The binder studied here covers a mostly helical patch on PTS sugar transporter subunit IIA from Mycoplasmatota, where acidic and amide side chains lie among a few hydrophobic and basic ones. It is a nanobody of 125 residues. Every structure and every effect on binding described below is computed rather than measured.

Target sequence: MNKFTWIFLNIITFGILKLVATRKAKRISSQINHELIKSEKLPFDLDQLINILGGLENIQTTQATLNMIKINVVDKTKVNQDQIKSRLKINGIMWASHDLSLVCGDYASSLSEQINQLKNR

Starting nanobody: QVQLVESGGGVVQTGDSLMLSCTVSGHDFSRYYMGWFRQTPRKQREFVAAIGGYTGKTIYGNSVKGRFTVSRDNAKNMVYLRMNSLKPEDTAVYFCAVEEPGGPLSGNPADFDYWGQGTQVTVSS

Predicted structure:
């Protein structure tokens, strides 16, 4: 089993535990996560993205749509935009005030969930 | 700017376990990638293990995979190397190292910017 597969399984387990804790009346966790699991591969290290964005404390919130993630940042000057393109290979970059929108692949929802889990720990 | 101090080295027997610690000075420890490397007089510096800052993602050198475990405690600015099933071939000076943020998690010593002084581990037959 390669390291990518192992990381993928660990992220799924952690996400399931958090979902169950917020839904006290319902205990149906494994079925929901199976579809999320299929979309959770990241083409880069999550730590690398967070560091390029100026660190976890520079990220306030994230929201995802199908292929985009919107990231609200504290200090725009801590974001290394050139490295978003050169190191993460993300070319769709858009700012609206302190909201950074990135055009990414089908992993946008998984990325947003993983960042929010780190913020809530 | 970053200071690293390894500890926990010593002389042990084949089959023993040992835990190394590395204390890292400075702020923003959670951002740094941390690595463990080892060196004997006759060989190049060998990659042992590395761990990501926020996620705790780990990678291991092939010679130690399954026997060694790297971990970190971001609240204490510490990284650890748990070494199980030690062999005479594990005898080396062990170094912890820091990689500045922004690069991928890597086992390449050229990617690490700051190094500790090292701690000796000797495994007797």
């Amino acid at each position: 089993m390669n390291k990518f597969t192992w990381i993928f399984l660990n992220i799924i387990t952690f996400g399931i535990l958090k979902l169950v804790a917020t839904r006290k009346a319902k205990r149906i966790s494994s079925q929901i996560n199976h579809e999320l699991i299929k979309s959770e591969k990241l083409p880069f290290d999550l730590d690398q993205l967070i560091n390029i964005l100026g660190g976890l404390e520079n990220i306030q919130t994230t929201q995802a749509t199908l292929n985009m993630i919107k990231i609200n940042v504290v200090d725009k000057t801590k974001v290394n935009q050139d490295q978003i393109k050169s190191r993460l290979k993300i070319n769709g970059i858009m700012w609206a005030s302190h909201d950074l929108s990135l055009v990414c692949g089908d992993y946008a929802s998984s990325l947003s969930e993983q960042i929010n889990q780190l913020k809530n720990r | 700017q970053v200071q690293l101090v390894e500890s926990g080295g010593g002389v042990v027997q084949t089959g023993d376990s040992l835990m190394l610690s590395c204390t890292v000075s400075g702020h923003d420890f959670s951002r740094y990638y941390m690595g463990w490397f080892r060196q004997t007089p006759r060989k190049q510096r060998e990659f042992v293990a590395a761990i990501g800052g926020y996620t705790g993602k780990t990678i291991y050198g092939n010679s130690v995979k399954g026997r060694f475990t790297v971990s970190r405690d971001n609240a204490k600015n510490m990284v650890y190397l748990r070494m199980n099933s030690l062999k005479p071939e594990d005898t080396a000076v062990y170094f912890c190292a820091v990689e500045e943020p922004g690069g991928p998690l890597s086992g390449n010593p050229a990617d690490f910017d700051y190094w500790g002084q090292g701690t000796q581990v000797t495994v007797s037959s």

Residues are numbered sequentially along each chain, without an antibody numbering scheme. Initially, CDR1 places Arg31 at the target's Asn51 and Gly54, and Tyr33 at its Asp47 and Gln48. In CDR2, Tyr54 lies against the target's Ile50, Gly55 and Leu56, Thr55 hydrogen-bonds to its Asp47, and Lys57 forms a salt bridge with its Asp45. CDR3 reaches the target's Asp45, Gln48, Asn51 and Arg87. Each variant is built on and compared with the template, the best design so far.

G102Y with P104A, both in CDR3, ranks better and becomes the template. Gly102 offered only backbone hydrogen bonds to the target's Gln48 and Arg87. Tyrosine keeps these and lays its ring against Asn51, Ile52, Gln83 and Arg87, while Ala104 gives up most of the proline's contact with Gln48. The added packing is the likely benefit, though the mutations are not tested separately.

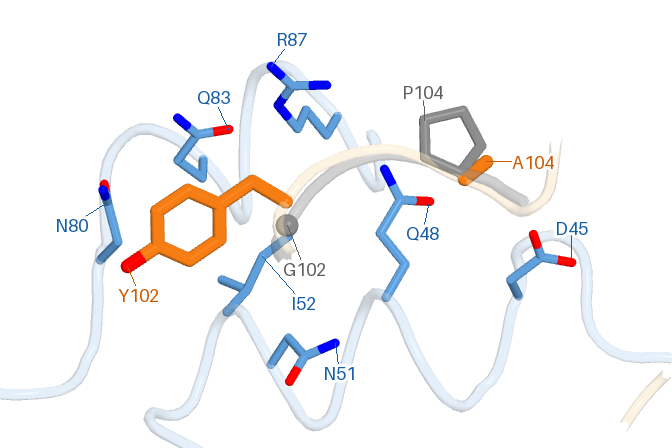
G102Y and P104A near the target's Gln48, Asn51, Gln83 and Arg87, with old side chains gray, new ones orange and target residues blue. Throughout, dashed lines are the polar contacts of just the one model drawn; the description keeps to bonds found in a majority of the models.

R31N with T55L ranks far worse. Asn31 loses the arginine's hydrogen bonds to the target's Asn51, and Leu55 still touches Leu46 but has no hydroxyl to offer Asp47. The nanobody settles differently, and its Tyr54 loses a hydrogen bond to the target's Leu56 backbone.

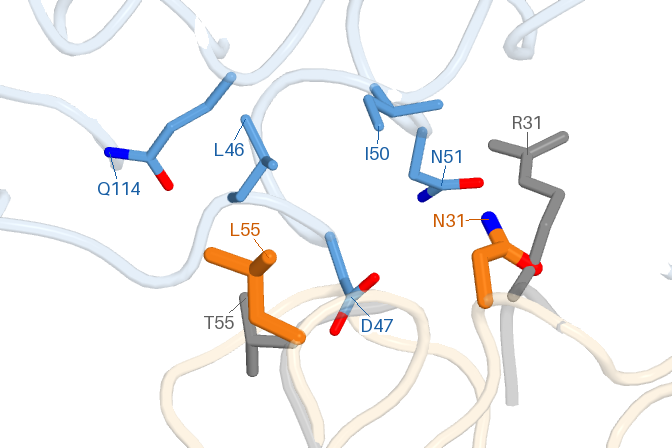
T55L and R31N near the target's Leu46, Asp47 and Asn51, with the old binder laid onto the new pose.

Combining T55D and P101S also gives a far worse rank. Asp55 replaces a hydrogen-bond donor with a negative charge beside the target's Asp47, which probably repels it. In CDR3, Ser101 lets go of the target's Asn51 and Tyr102 loses Arg87.

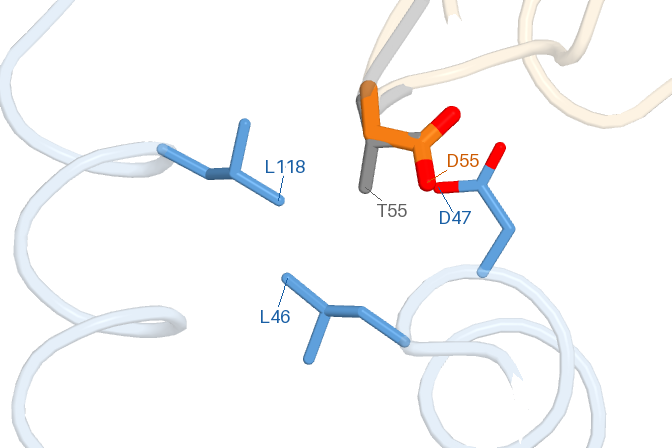
T55D beside the target's Leu46 and Asp47.

The variant carrying G52K and Y102A ranks far worse. Lys52, in CDR2, gains a salt bridge to the target's Asp45 where glycine hardly reached the surface. However, Ala102 retains only backbone bonds, and Arg31 loses its hydrogen bonds to the target's Asn51. The new charge pair apparently cannot offset these losses.

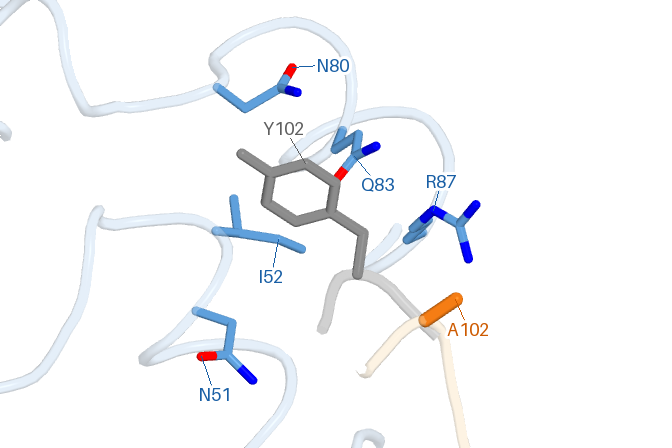
Y102A facing the target's Asn51, Ile52, Gln83 and Arg87.

With K57Y and Y102F, the design ranks far worse. Tyr57 cannot form the lysine's salt bridge to the target's Asp45. Phe102 lacks only a hydroxyl, yet its ring now rests on Arg87 alone, and the binder's Arg31 loses much of its hold on Asn51. Either mutation could be responsible.

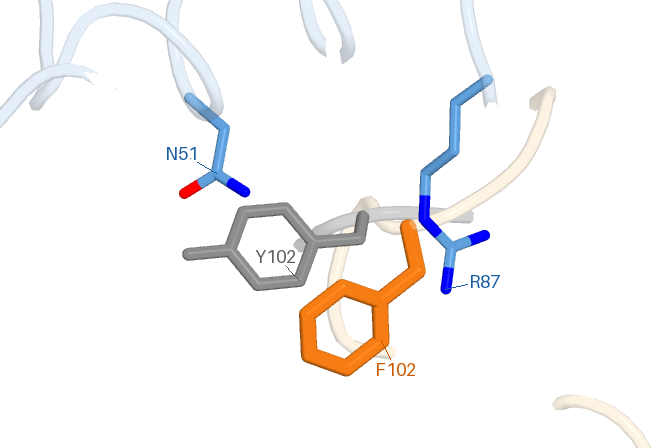
Y102F near the target's Asn51 and Arg87, with the old binder superposed on the new pose.

G53D plus G103V ranks worse. Both glycines only skimmed the target, and Val103 adds little. Asp53 gains a hydrogen bond to the target's Asn51 but brings its carboxylate near Asp47, a likely penalty, while the binder's Arg31 loosens from Asn51.

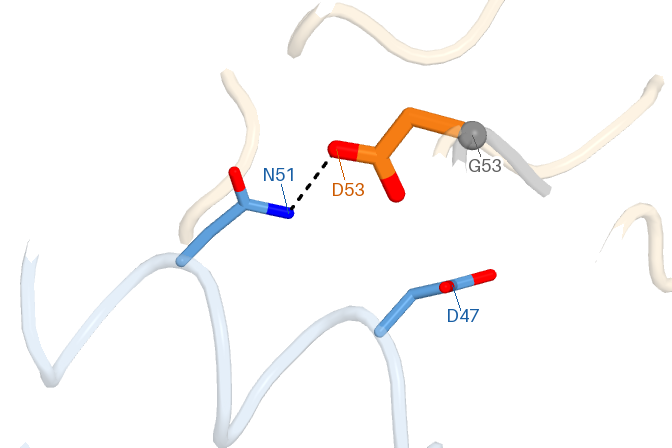
G53D beside the target's Asp47 and Asn51.

A worse rank follows from R31I and Y102P. Ile31 keeps just a backbone bond to the target's Asn51, since its side chain cannot hydrogen-bond. Pro102 still touches Gln83 and Arg87, but loses the backbone bonds made by tyrosine, consistent with proline's missing amide hydrogen. The binder's Lys57 salt bridge also disappears.

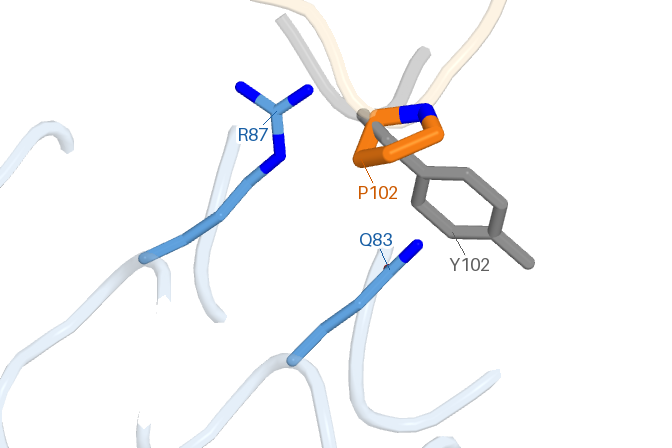
Y102P against the target's Gln83 and Arg87, with the old binder overlaid on the new pose.

Y54R together with P101V ranks far worse. Arg54 finds a salt bridge with the target's Glu57, but gives up the tyrosine's contact with Gly55 and its hydrogen bond to the Leu56 backbone. Val101 drops away from the target's Asn51. A flat ring may suit the surface around Ile50 and Leu56 better than a flexible, charged chain.

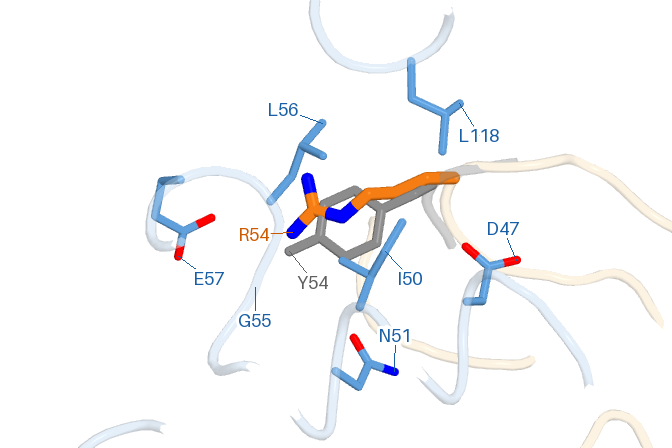
Y54R among the target's Ile50, Gly55, Leu56 and Glu57.

Y33F with P101R ranks better, and both mutations enter the template. Phe33 loses the hydroxyl's bond to the target's Gln48 backbone and lies against Asp45 and Asp47, while Ala104 also settles against Asp45. Arg101 holds no lasting contact, and both the Lys57 salt bridge and the Tyr102 bond to the target's Arg87 vanish. These contacts do not explain the gain, although extra positive charge near an acidic patch might help.

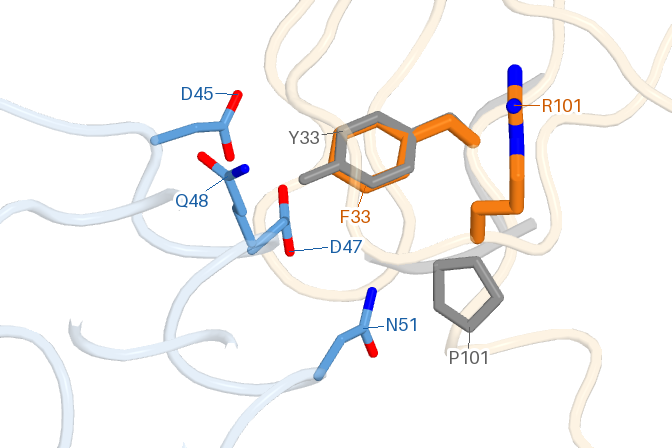
Y33F and P101R near the target's Asp45, Asp47, Gln48 and Asn51.

Introducing F33S and Y54W yields a better rank and a new template. Ser33 withdraws from the target's Asp45 and Asp47. Trp54 loses the tyrosine's hydrogen bonds to Leu56 and Glu57, but still covers Ile50, Gly55 and Leu56, extends over Asp47 and hydrogen-bonds to Asn51. The larger ring with its NH donor plausibly drives the improvement. Meanwhile, the binder's Tyr102 moves its backbone bond from Gln48 to Asn51.

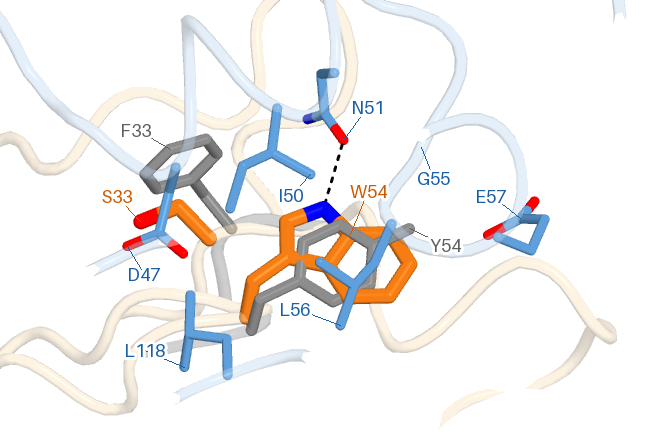
Y54W and F33S with the target's Asp47, Ile50, Asn51, Gly55 and Leu56.

G53D, now paired with G103K, ranks far worse. Asp53 again bonds to the target's Asn51 while sitting near the similarly charged Asp47, and Lys103 only grazes Gln48 and Arg87. The nanobody repositions: its Glu100 gains a salt bridge to the target's Arg87, but its Arg31 loses Asn51 entirely.

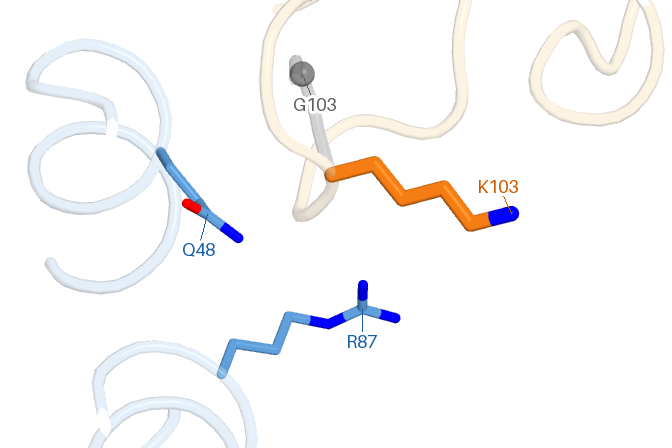
G103K near the target's Gln48 and Arg87, with the old binder laid onto the new pose.

The R31Y and G52D variant ranks far worse. Its placement on the target is too uncertain for contacts to be read. In the template, Arg31 holds the target's Asn51 and Gly52 lies near its Asp47, so lost hydrogen bonds and charge repulsion are both possible causes.

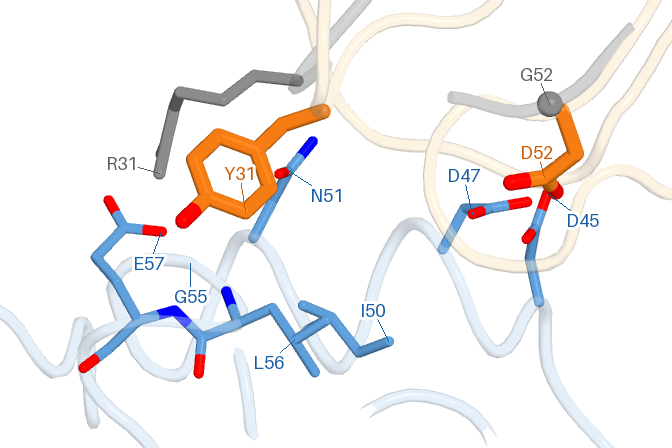
R31Y and G52D near the target's Asp45, Asp47 and Asn51, with the variant placed on the earlier design's pose.

Y102R with L105M ranks about the same, and the template stays. Arg102 trades the ring's packing and the bond to the target's Asn51 for a backbone bond to Gln48, while Met105 preserves the leucine's backbone bond to Asp45. New hydrogen bonds from the binder's Gly103 backbone to Gln48 and Asn51 may compensate for the lost ring.

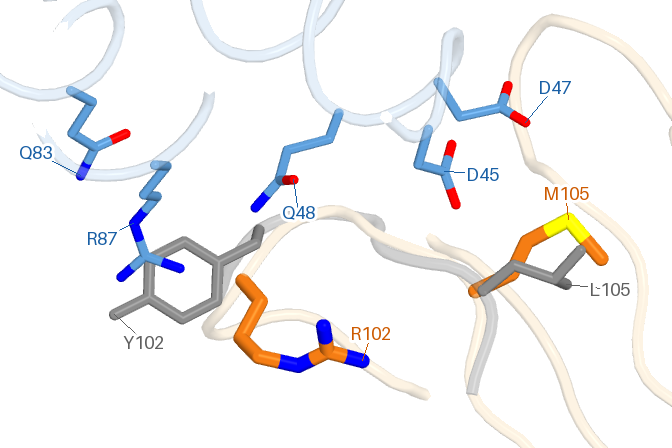
Y102R and L105M near the target's Asp45, Gln48, Gln83 and Arg87.

For T55E with A104H, the rank is far worse, and no reliable binding mode emerges. Ala104 had little contact to lose, whereas Thr55 touched the target's Leu46 and hydrogen-bonded to Asp47. Glutamate there would presumably be repelled much like aspartate, though the histidine may contribute too.

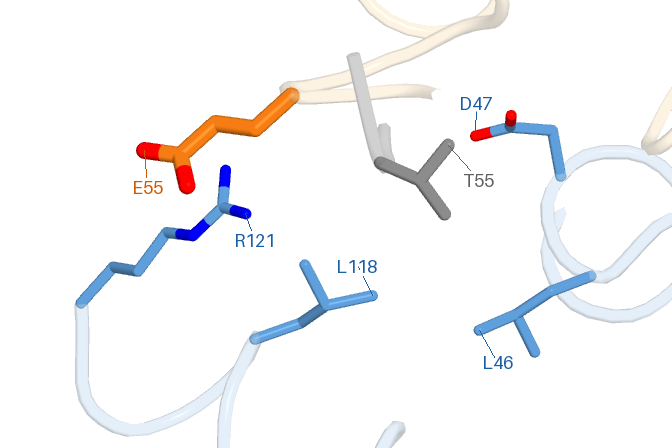
T55E near the target's Leu46 and Asp47, with the variant overlaid on the earlier design's pose.

A104Y and L105F together rank worse. Tyr104 makes fuller contact with the target's Gln48 than alanine did, but Phe105 loses the backbone bond to Asp45, and Tyr102 loses its contacts with Gln48 and Asn51. Adjacent bulky rings may push CDR3 out of position.

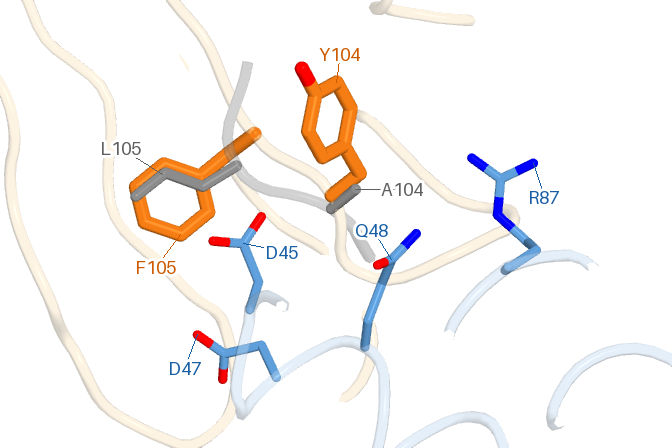
A104Y and L105F near the target's Asp45, Asp47, Gln48 and Arg87.

G52D combined with G53L ranks far worse, leaving no dependable model of the complex. Both glycines lay just off the target's Asp47. Side chains here could crowd the interface or strain CDR2, and aspartate would add another negative charge.

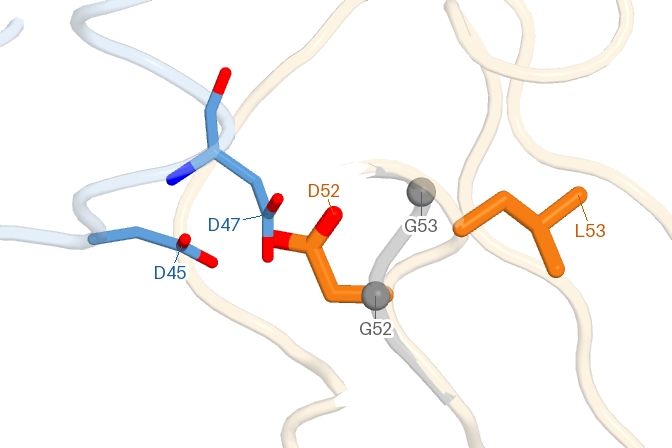
G52D and G53L near the target's Asp45 and Asp47, with the variant placed on the earlier design's pose.

The best design overall is the template formed by adding F33S and Y54W. It differs from the start by Y33S, Y54W, P101R, G102Y and P104A, ranks far better than the start, and has a confidently predicted interface.

Final nanobody: QVQLVESGGGVVQTGDSLMLSCTVSGHDFSRYSMGWFRQTPRKQREFVAAIGGWTGKTIYGNSVKGRFTVSRDNAKNMVYLRMNSLKPEDTAVYFCAVEERYGALSGNPADFDYWGQGTQVTVSS

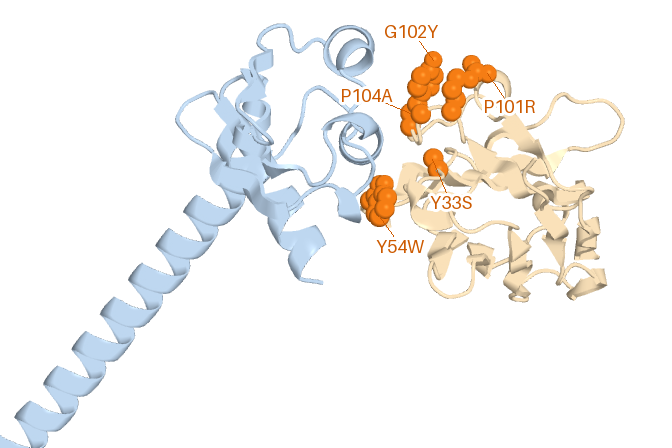
The whole final complex, with the target pale blue, the binder pale orange and side chains that differ from the start as orange spheres.

The predictions favor a binder that engages the target's Asp47 and Asn51 through hydrogen bonds and covers the neighboring surface with rings. Since mutations came in pairs, individual preferences are inferences. Binder position 31 does best with arginine at Asn51, position 54 with tryptophan over Ile50, Gly55 and Leu56, and position 55 with threonine, small and able to donate a hydrogen bond to Asp47. Tyrosine suits position 102, against the target's Gln48, Gln83 and Arg87, although arginine holds level when accompanied by Met105. Leucine or methionine at 105 preserves the backbone bond to Asp45, while positions 33 and 101 need no direct contact.

The predictions disfavor acidic side chains at binder positions 52, 53 and 55, near the target's Asp47. They also argue for keeping glycine at 52, 53 and 103, and against bulky rings at both 104 and 105. A new salt bridge is no guarantee of progress: each variant that gains one also loses other contacts and ranks far worse.